User: An arginine on one of the target's helices forms a salt bridge with this nanobody's CDR1. The target is an ArsR family DNA-binding transcriptional regulator from Sphingomonas.

Target sequence: MTKHRHQLAALDSDFLKVLAGRTRIMLLWELYEGEKSVGDVAKAINIQDTAASQQLSILKAAGLVSTRREGQRTFYSLVNEDARQLLAAVREMTMKSEAEAVE

Starting nanobody: QVQLVESGGGLVQAGGSLRLSCAASGSNISDYDNGWYRQAPGKERELVAAILPDDALTYYADSVKGRFTISRDNAKNTVYLQMNSLKPEDTAVYYCAAYDDTPHNGYWGQGTQVTVSS

This is the structural model for those sequences.
């Protein structure tokens, strides 16, 4: 029982840690509505293509995004439904908190 | 600003081992995402292994799981890649990478050649 609780906490912690990257969050939001090429997503968040590629590779290895190749271009899409749900929930909480502070 | 210098590459027979080192200077890499990438002729550069600031969180390409281990020594400002059970398919130029999330800069080393002969 105790070992099981520690294992679950470790899995939860790992999931949250990979999502806690500021650049990774911006990339996931750019992919939220559909796939984008590395160049398009890099331009959207104003970082270098190679920087976007580094962070997208981590997201892919973590199972949050998948790739499709078209010639020499690579397209990424957000495929992890738990990550989609968490992102939406967090955005809703932060937007709600911001609206209350304006009062 | 951050400079990354790889070493440890070379020629090795299939089944052998190599340990790559990536010495960093100009900044403390303990707060960065670190990784090893590789590029074979005619192929795109691909992630081999990554280690996030918390050493408990590492990622590997499926092709290297169980054979390669990434680690970081914060006191030496150095990232390592231990490569065991090497295959000819592992032949590539290996690049060290670091990513600073503020201000969102990615850094690359110049690469070190690993050649695995059958």
């Amino acid at each position: 029982m105790t070992k099981h609780r520690h294992q679950l906490a470790a899995l939860d912690s790992d999931f949250l840690k990979v999502l806690a990257g500021r650049t990774r969050i911006m990339l996931l939001w750019e992919l939220y509505e559909g796939e984008k090429s590395v160049g398009d997503v890099a331009k959207a968040i104003n970082i270098q293509d190679t920087a976007a590629s580094q962070q997208l590779s981590i997201l892919k290895a973590a199972g949050l995004v998948s790739t499709r190749r078209e010639g020499q271009r690579t397209f990424y899409s957000l495929v992890n439904e738990d990550a989609r749900q968490l992102l939406a929930a967090v955005r809703e909480m932060t937007m709600k908190s911001e609206a209350e502070a304006v009062e | 600003q951050v400079q990354l210098v790889e070493s440890g590459g070379g020629l090795v027979q299939a089944g052998g081992s190599l340990r790559l080192s990536c010495a960093a200077s100009g900044s403390n890499i303990s707060d960065y995402d670190n990784g090893w990438y590789r590029q074979a002729p005619g192929k795109e550069r691909e992630l081999v292994a990554a280690i996030l600031p918390d050493d408990a969180l590492t990622y590997y390409a499926d092709s290297v799981k169980g054979r390669f281990t990434i680690s970081r020594d914060n006191a030496k400002n150095t990232v390592y890649l231990q490569m065991n059970s090497l295959k000819p398919e592992d032949t590539a130029v290996y690049y060290c990478a670091a990513y600073d999330d503020t201000p969102h800069n990615g850094y690359w080393g110049q690469g070190t050649q690993v050649t695995v002969s059958s």

How do they meet?

Advisor: That arginine is Arg24, paired with binder Asp33, numbering sequentially along each chain rather than by an antibody scheme. CDR2 covers target Lys17, Val18 and Ile58, while CDR3 lies around target Thr23. All structures and outcomes here are computed, with each verdict on binding drawn from a predicted score for the interface, not a measurement.

User: Binder Asp54 forms a salt bridge with target Lys17. What does Asp54Val do?

Advisor: It scores about level with the parent, the best design so far, and is not kept. Val54 rests against the lysine while binder Asp55 takes over the salt bridge, probably compensating.

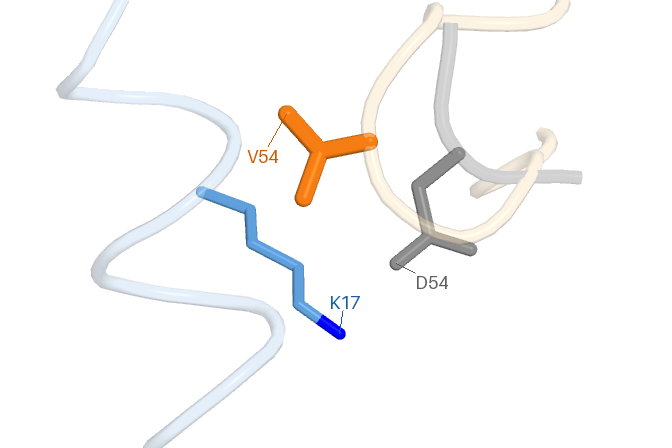
Asp54Val beside target Lys17, with the old side chain gray, the new one orange and target residues blue. These views use one predicted model apiece and draw its polar contacts as dashes; a bond that most other predictions lack is treated as absent in the text.

User: Binder Asp101 hydrogen-bonds to the backbone of target Arg22 and Thr23, and to the Thr23 side chain. What about Asp101Thr?

Advisor: This step is inferior by the score. Threonine makes no lasting contact, and binder His104 loses target Arg22 and Met26. The short, branched side chain may be unable to reach those hydrogen-bond partners.

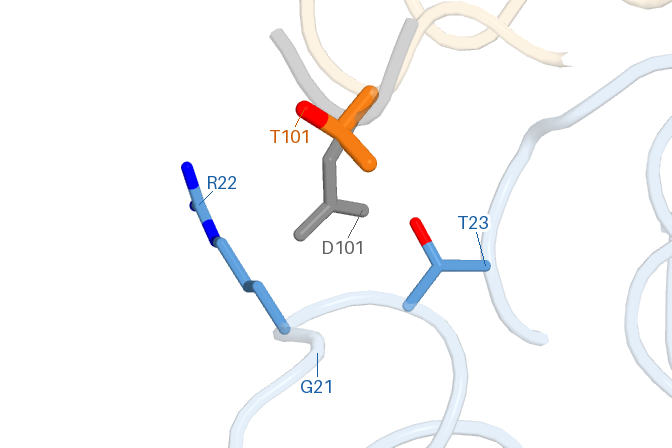
Asp101Thr with target Gly21, Arg22 and Thr23.

User: And Asp101His, replacing the same aspartate?

Advisor: The score hardly moves, so the parent stays. Histidine keeps those hydrogen bonds and adds one to target Arg24, suggesting that the bonds matter more than negative charge.

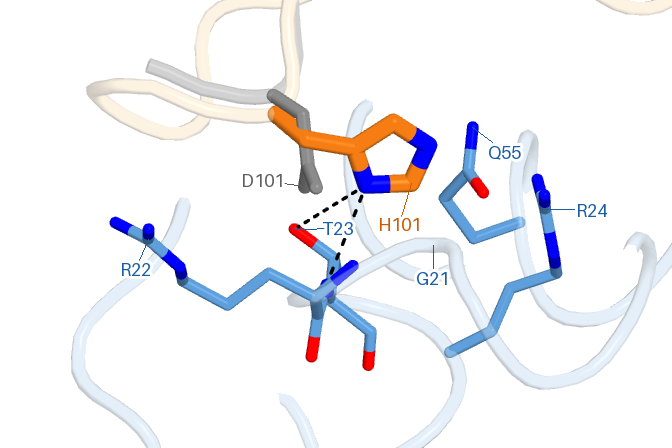
Asp101His with target Gly21, Arg22, Thr23, Arg24 and Gln55.

User: Pro103 in CDR3 has no consistent target contact. How does Pro103Ser fare?

Advisor: It is superior by the score and becomes the parent. Serine makes no steady contact either; binder Asp101 gains target Gly21, and binder His104 loses target Met26. These contacts do not explain the gain.

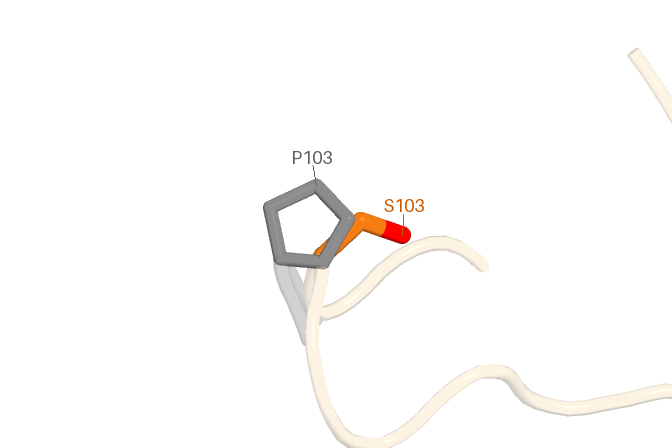
Pro103Ser, with no target residue close enough to draw.

User: Leu52 in CDR2 sits against target Arg24 and Ile58. What follows from Leu52Tyr?

Advisor: The result is far inferior by the score. Tyrosine touches only the arginine, and binder Ala50 and Tyr59 also lose target Ile58. The larger ring probably disrupts the fit around this hydrophobic patch.

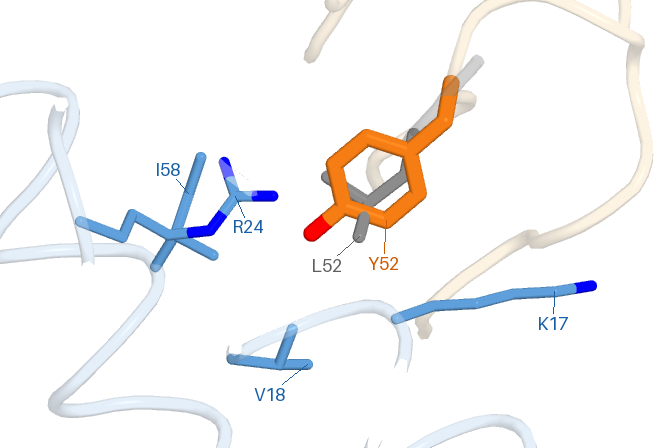
Leu52Tyr with target Lys17, Val18, Arg24 and Ile58.

User: What if Leu52Asp comes with Leu57Gly, replacing a CDR2 leucine that touches target Asp14 and Lys17?

Advisor: By the score, the pair is far inferior. Asp52 forms a salt bridge with target Arg24 but leaves Ile58, and binder Gly57 holds no contact. Lost nonpolar packing is a plausible cause, though neither mutation can be blamed alone.

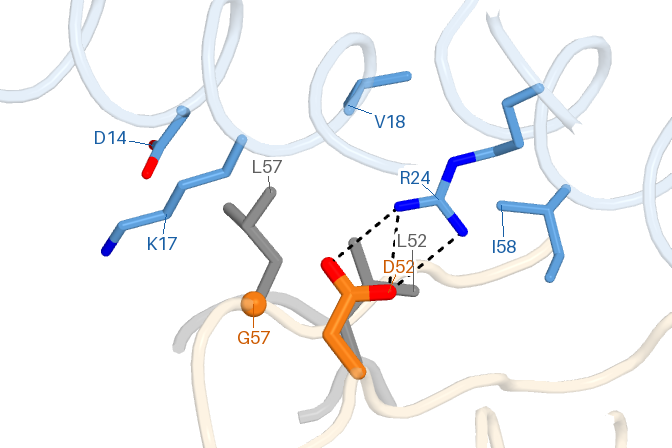
Leu52Asp and Leu57Gly with target Asp14, Lys17, Val18, Arg24 and Ile58.

User: Gly106 in CDR3 only grazes target Gln54. What happens with Gly106Asp?

Advisor: This mutation proves superior by the score and is carried forward. Aspartate lies against target Thr50 and Ala51, hydrogen-bonding to the threonine and the alanine's backbone. It likely adds a polar anchor where glycine offers no side chain.

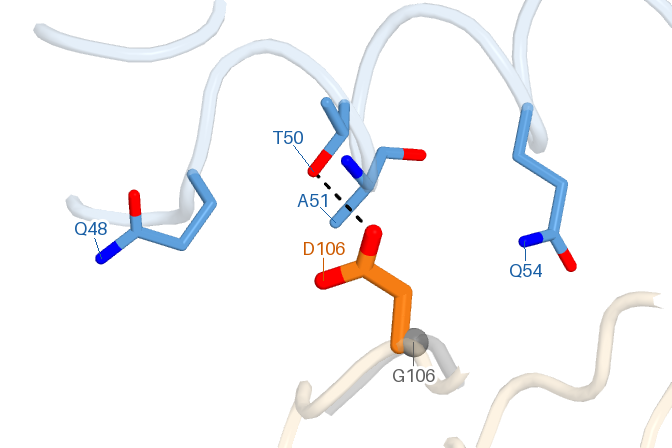
Gly106Asp with target Gln48, Thr50, Ala51 and Gln54.

User: In this parent, binder Asp54 simply rests against target Lys17. What about Asp54Glu?

Advisor: The two score about alike, and the parent is retained. Glutamate has no stable contact, so touching the lysine from here appears dispensable.

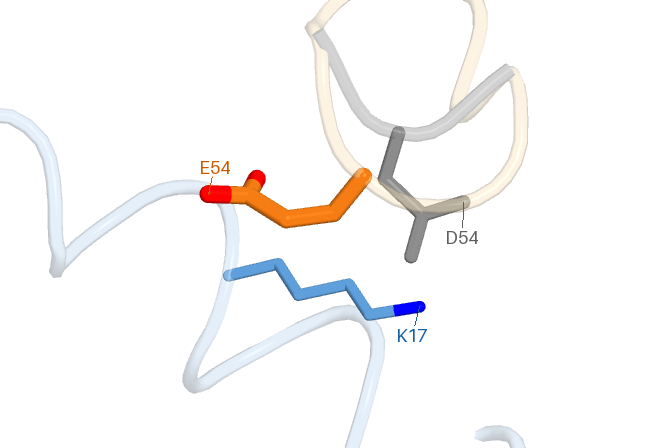
Asp54Glu beside target Lys17.

User: Binder Asp33 pairs with target Arg24 and hydrogen-bonds to Gln55, while binder Asp106 holds target Thr50 and Ala51. How do Asp33Asn and Asp106Gly do together?

Advisor: They come out far inferior by the score. Asn33 trades the salt bridge for a hydrogen bond and loses target Gln55, while binder Gly106 only brushes the surface. Undoing the earlier gain probably contributes, so the cost of Asp33Asn alone is unknown.

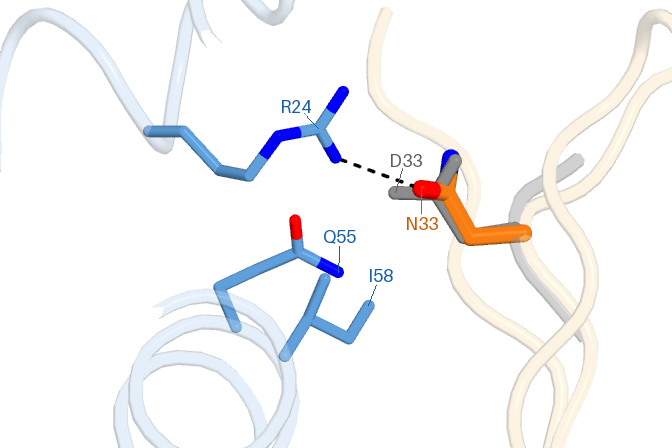
Asp33Asn with target Arg24, Gln55 and Ile58.

User: Binder Asp54 touches target Lys17, and binder His104 hydrogen-bonds to target Thr23 and touches Ile47. What comes of Asp54Val with His104Arg?

Advisor: The combination is superior by the score, and both mutations enter the parent. Val54 keeps the lysine contact, joined by binder Asp55. Arg104 gives up target Thr23 but lies against Met26 and Ile47 and hydrogen-bonds to the Ile45 backbone. Since Asp54Val alone is neutral in an earlier parent, arginine's longer reach is the likelier cause.

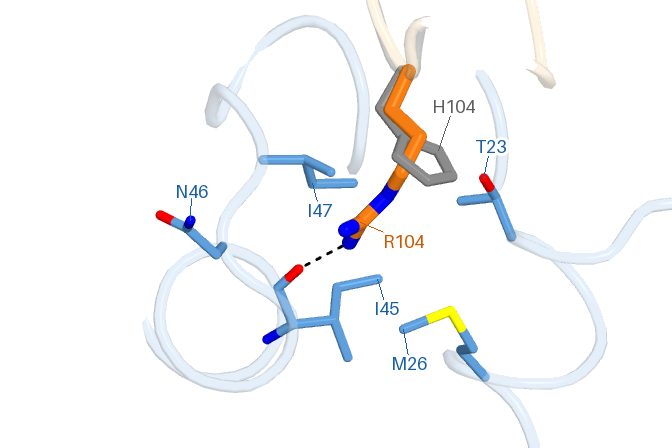
His104Arg with target Thr23, Met26, Ile45, Asn46 and Ile47.

User: Binder Asp101 still bonds to target Arg22 and Thr23, and touches Gly21. What does Asp101Glu change?

Advisor: Very little by the score, so aspartate stays. Glutamate makes the same hydrogen bonds, which probably explains why its extra length is tolerated.

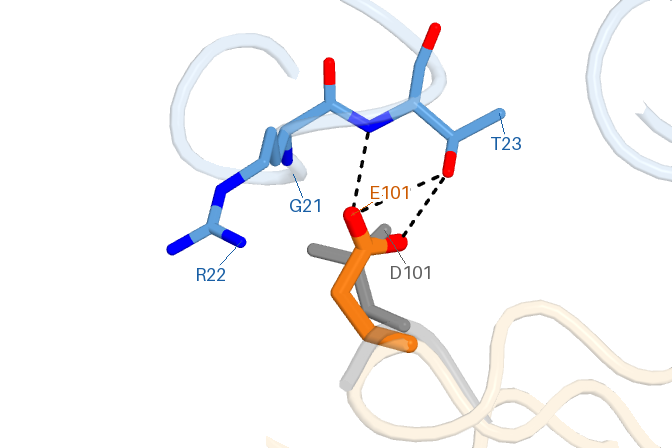
Asp101Glu with target Gly21, Arg22 and Thr23.

User: Tyr99 in CDR3 hydrogen-bonds to target Thr23 and nestles against it, Ala51 and Gln55. How about Tyr99Asn?

Advisor: That step is far inferior by the score. Asparagine reaches only target Gln55, with a hydrogen bond, and binder Arg104 loses its bond to target Ile45. The small side chain seems unable to span the surface the ring covers.

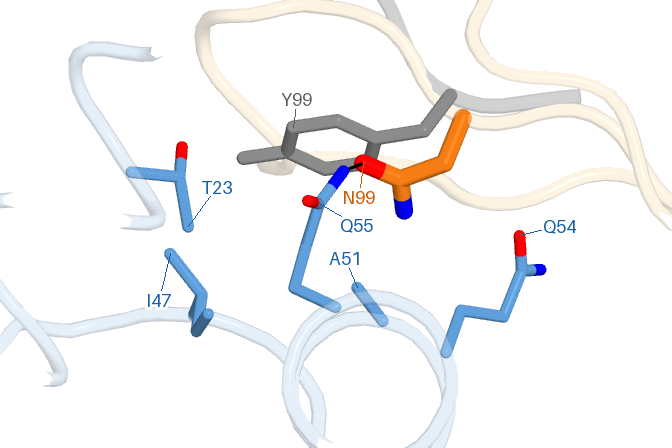
Tyr99Asn with target Thr23, Ile47, Ala51, Gln54 and Gln55.

User: Binder Leu57 now touches only target Asp14. What does Leu57Tyr give?

Advisor: A comparable score, leaving the parent in place. Tyrosine hydrogen-bonds to target Asp14 and touches Lys17, but binder Leu52 loses target Val18 and Arg24, perhaps offsetting the additions.

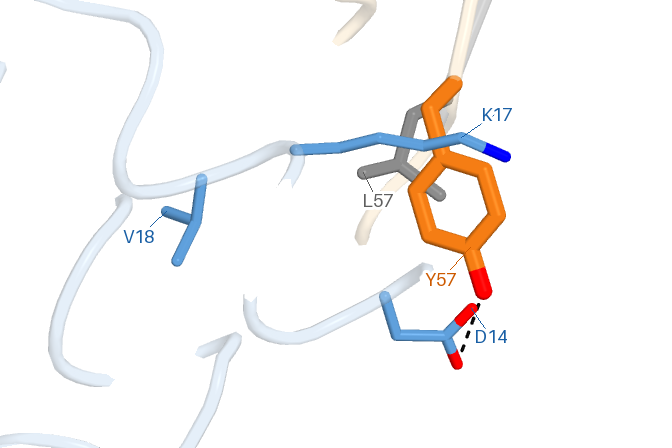
Leu57Tyr with target Asp14, Lys17 and Val18.

User: Ala56 in CDR2 makes no lasting target contact. And Ala56Gly?

Advisor: The score is essentially unchanged, and alanine remains. Glycine makes none either, so the methyl group seems to matter little.

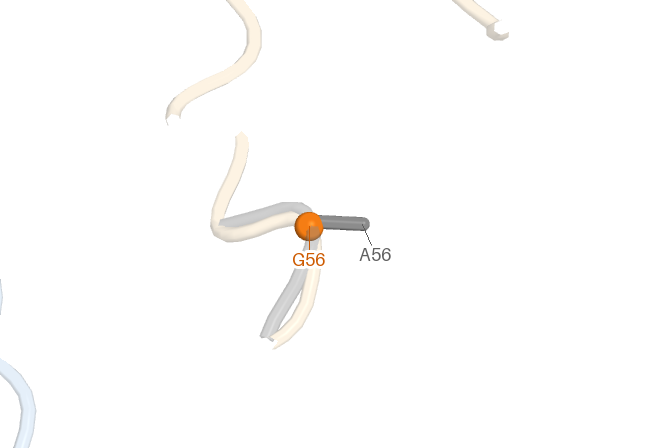
Ala56Gly, with no target residue near enough to show.

User: Returning to binder Tyr99, against target Thr23, Ala51 and Gln55, how does Tyr99Leu compare?

Advisor: It is far inferior to the parent by the score. Leucine touches target Gln54 and Gln55 but misses Thr23 and Ala51, and binder Asp101's bonding to the threonine is disturbed. Hydrophobicity alone apparently cannot replace tyrosine's reach and hydroxyl.

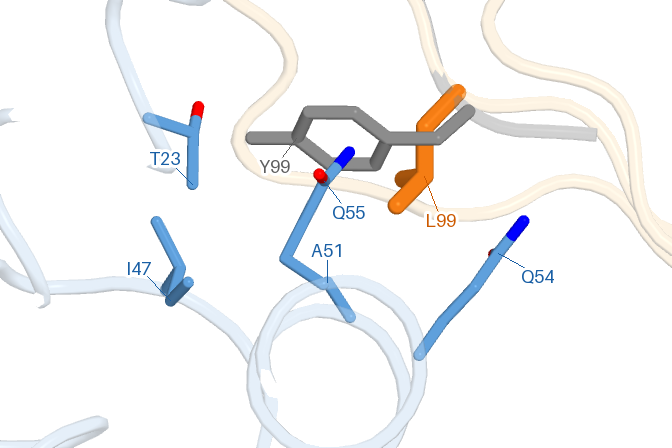
Tyr99Leu with target Thr23, Ile47, Ala51, Gln54 and Gln55.

User: What about Leu57Met, at the binder leucine touching target Asp14?

Advisor: It roughly ties with the parent and is not adopted. Methionine adds target Lys17 while binder Leu52 loses target Val18. This position seems to accept several large side chains.

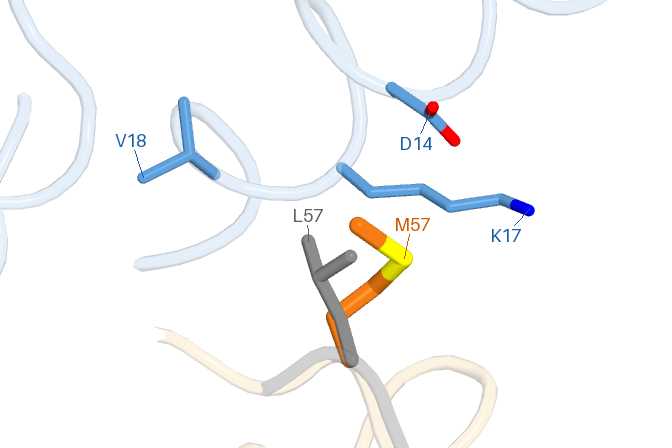
Leu57Met with target Asp14, Lys17 and Val18.

User: Which design is best overall?

Advisor: The one carrying Asp54Val, Pro103Ser, His104Arg and Gly106Asp. It is far superior to the start by the score, and its interface is predicted with confidence.

Final nanobody: QVQLVESGGGLVQAGGSLRLSCAASGSNISDYDNGWYRQAPGKERELVAAILPVDALTYYADSVKGRFTISRDNAKNTVYLQMNSLKPEDTAVYYCAAYDDTSRNDYWGQGTQVTVSS

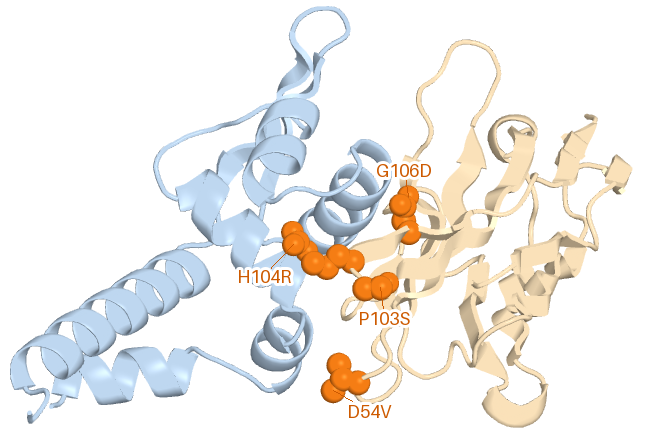
The final complex, with the target pale blue, the binder pale orange and side chains that differ from the start as orange spheres.

User: What does this target want from a binder?

Advisor: In CDR3, the predictions favor tyrosine at 99, spanning target Thr23, Ala51 and Gln55, and a side chain at 101 that hydrogen-bonds to the backbone of target Arg22 and Thr23, whether aspartate, glutamate or histidine. They also favor aspartate at 106 against target Thr50, probably arginine at 104 reaching target Ile45, and serine over proline at 103, for unclear reasons.

Elsewhere, they favor keeping binder Leu52 on target Ile58 and, less certainly, binder Asp33 paired with target Arg24. Binder positions 54, 56 and 57 tolerate the single mutations tried. For predicted binding, avoid asparagine or leucine at 99, threonine at 101 and tyrosine at 52, along with the pairs Leu52Asp with Leu57Gly and Asp33Asn with Asp106Gly.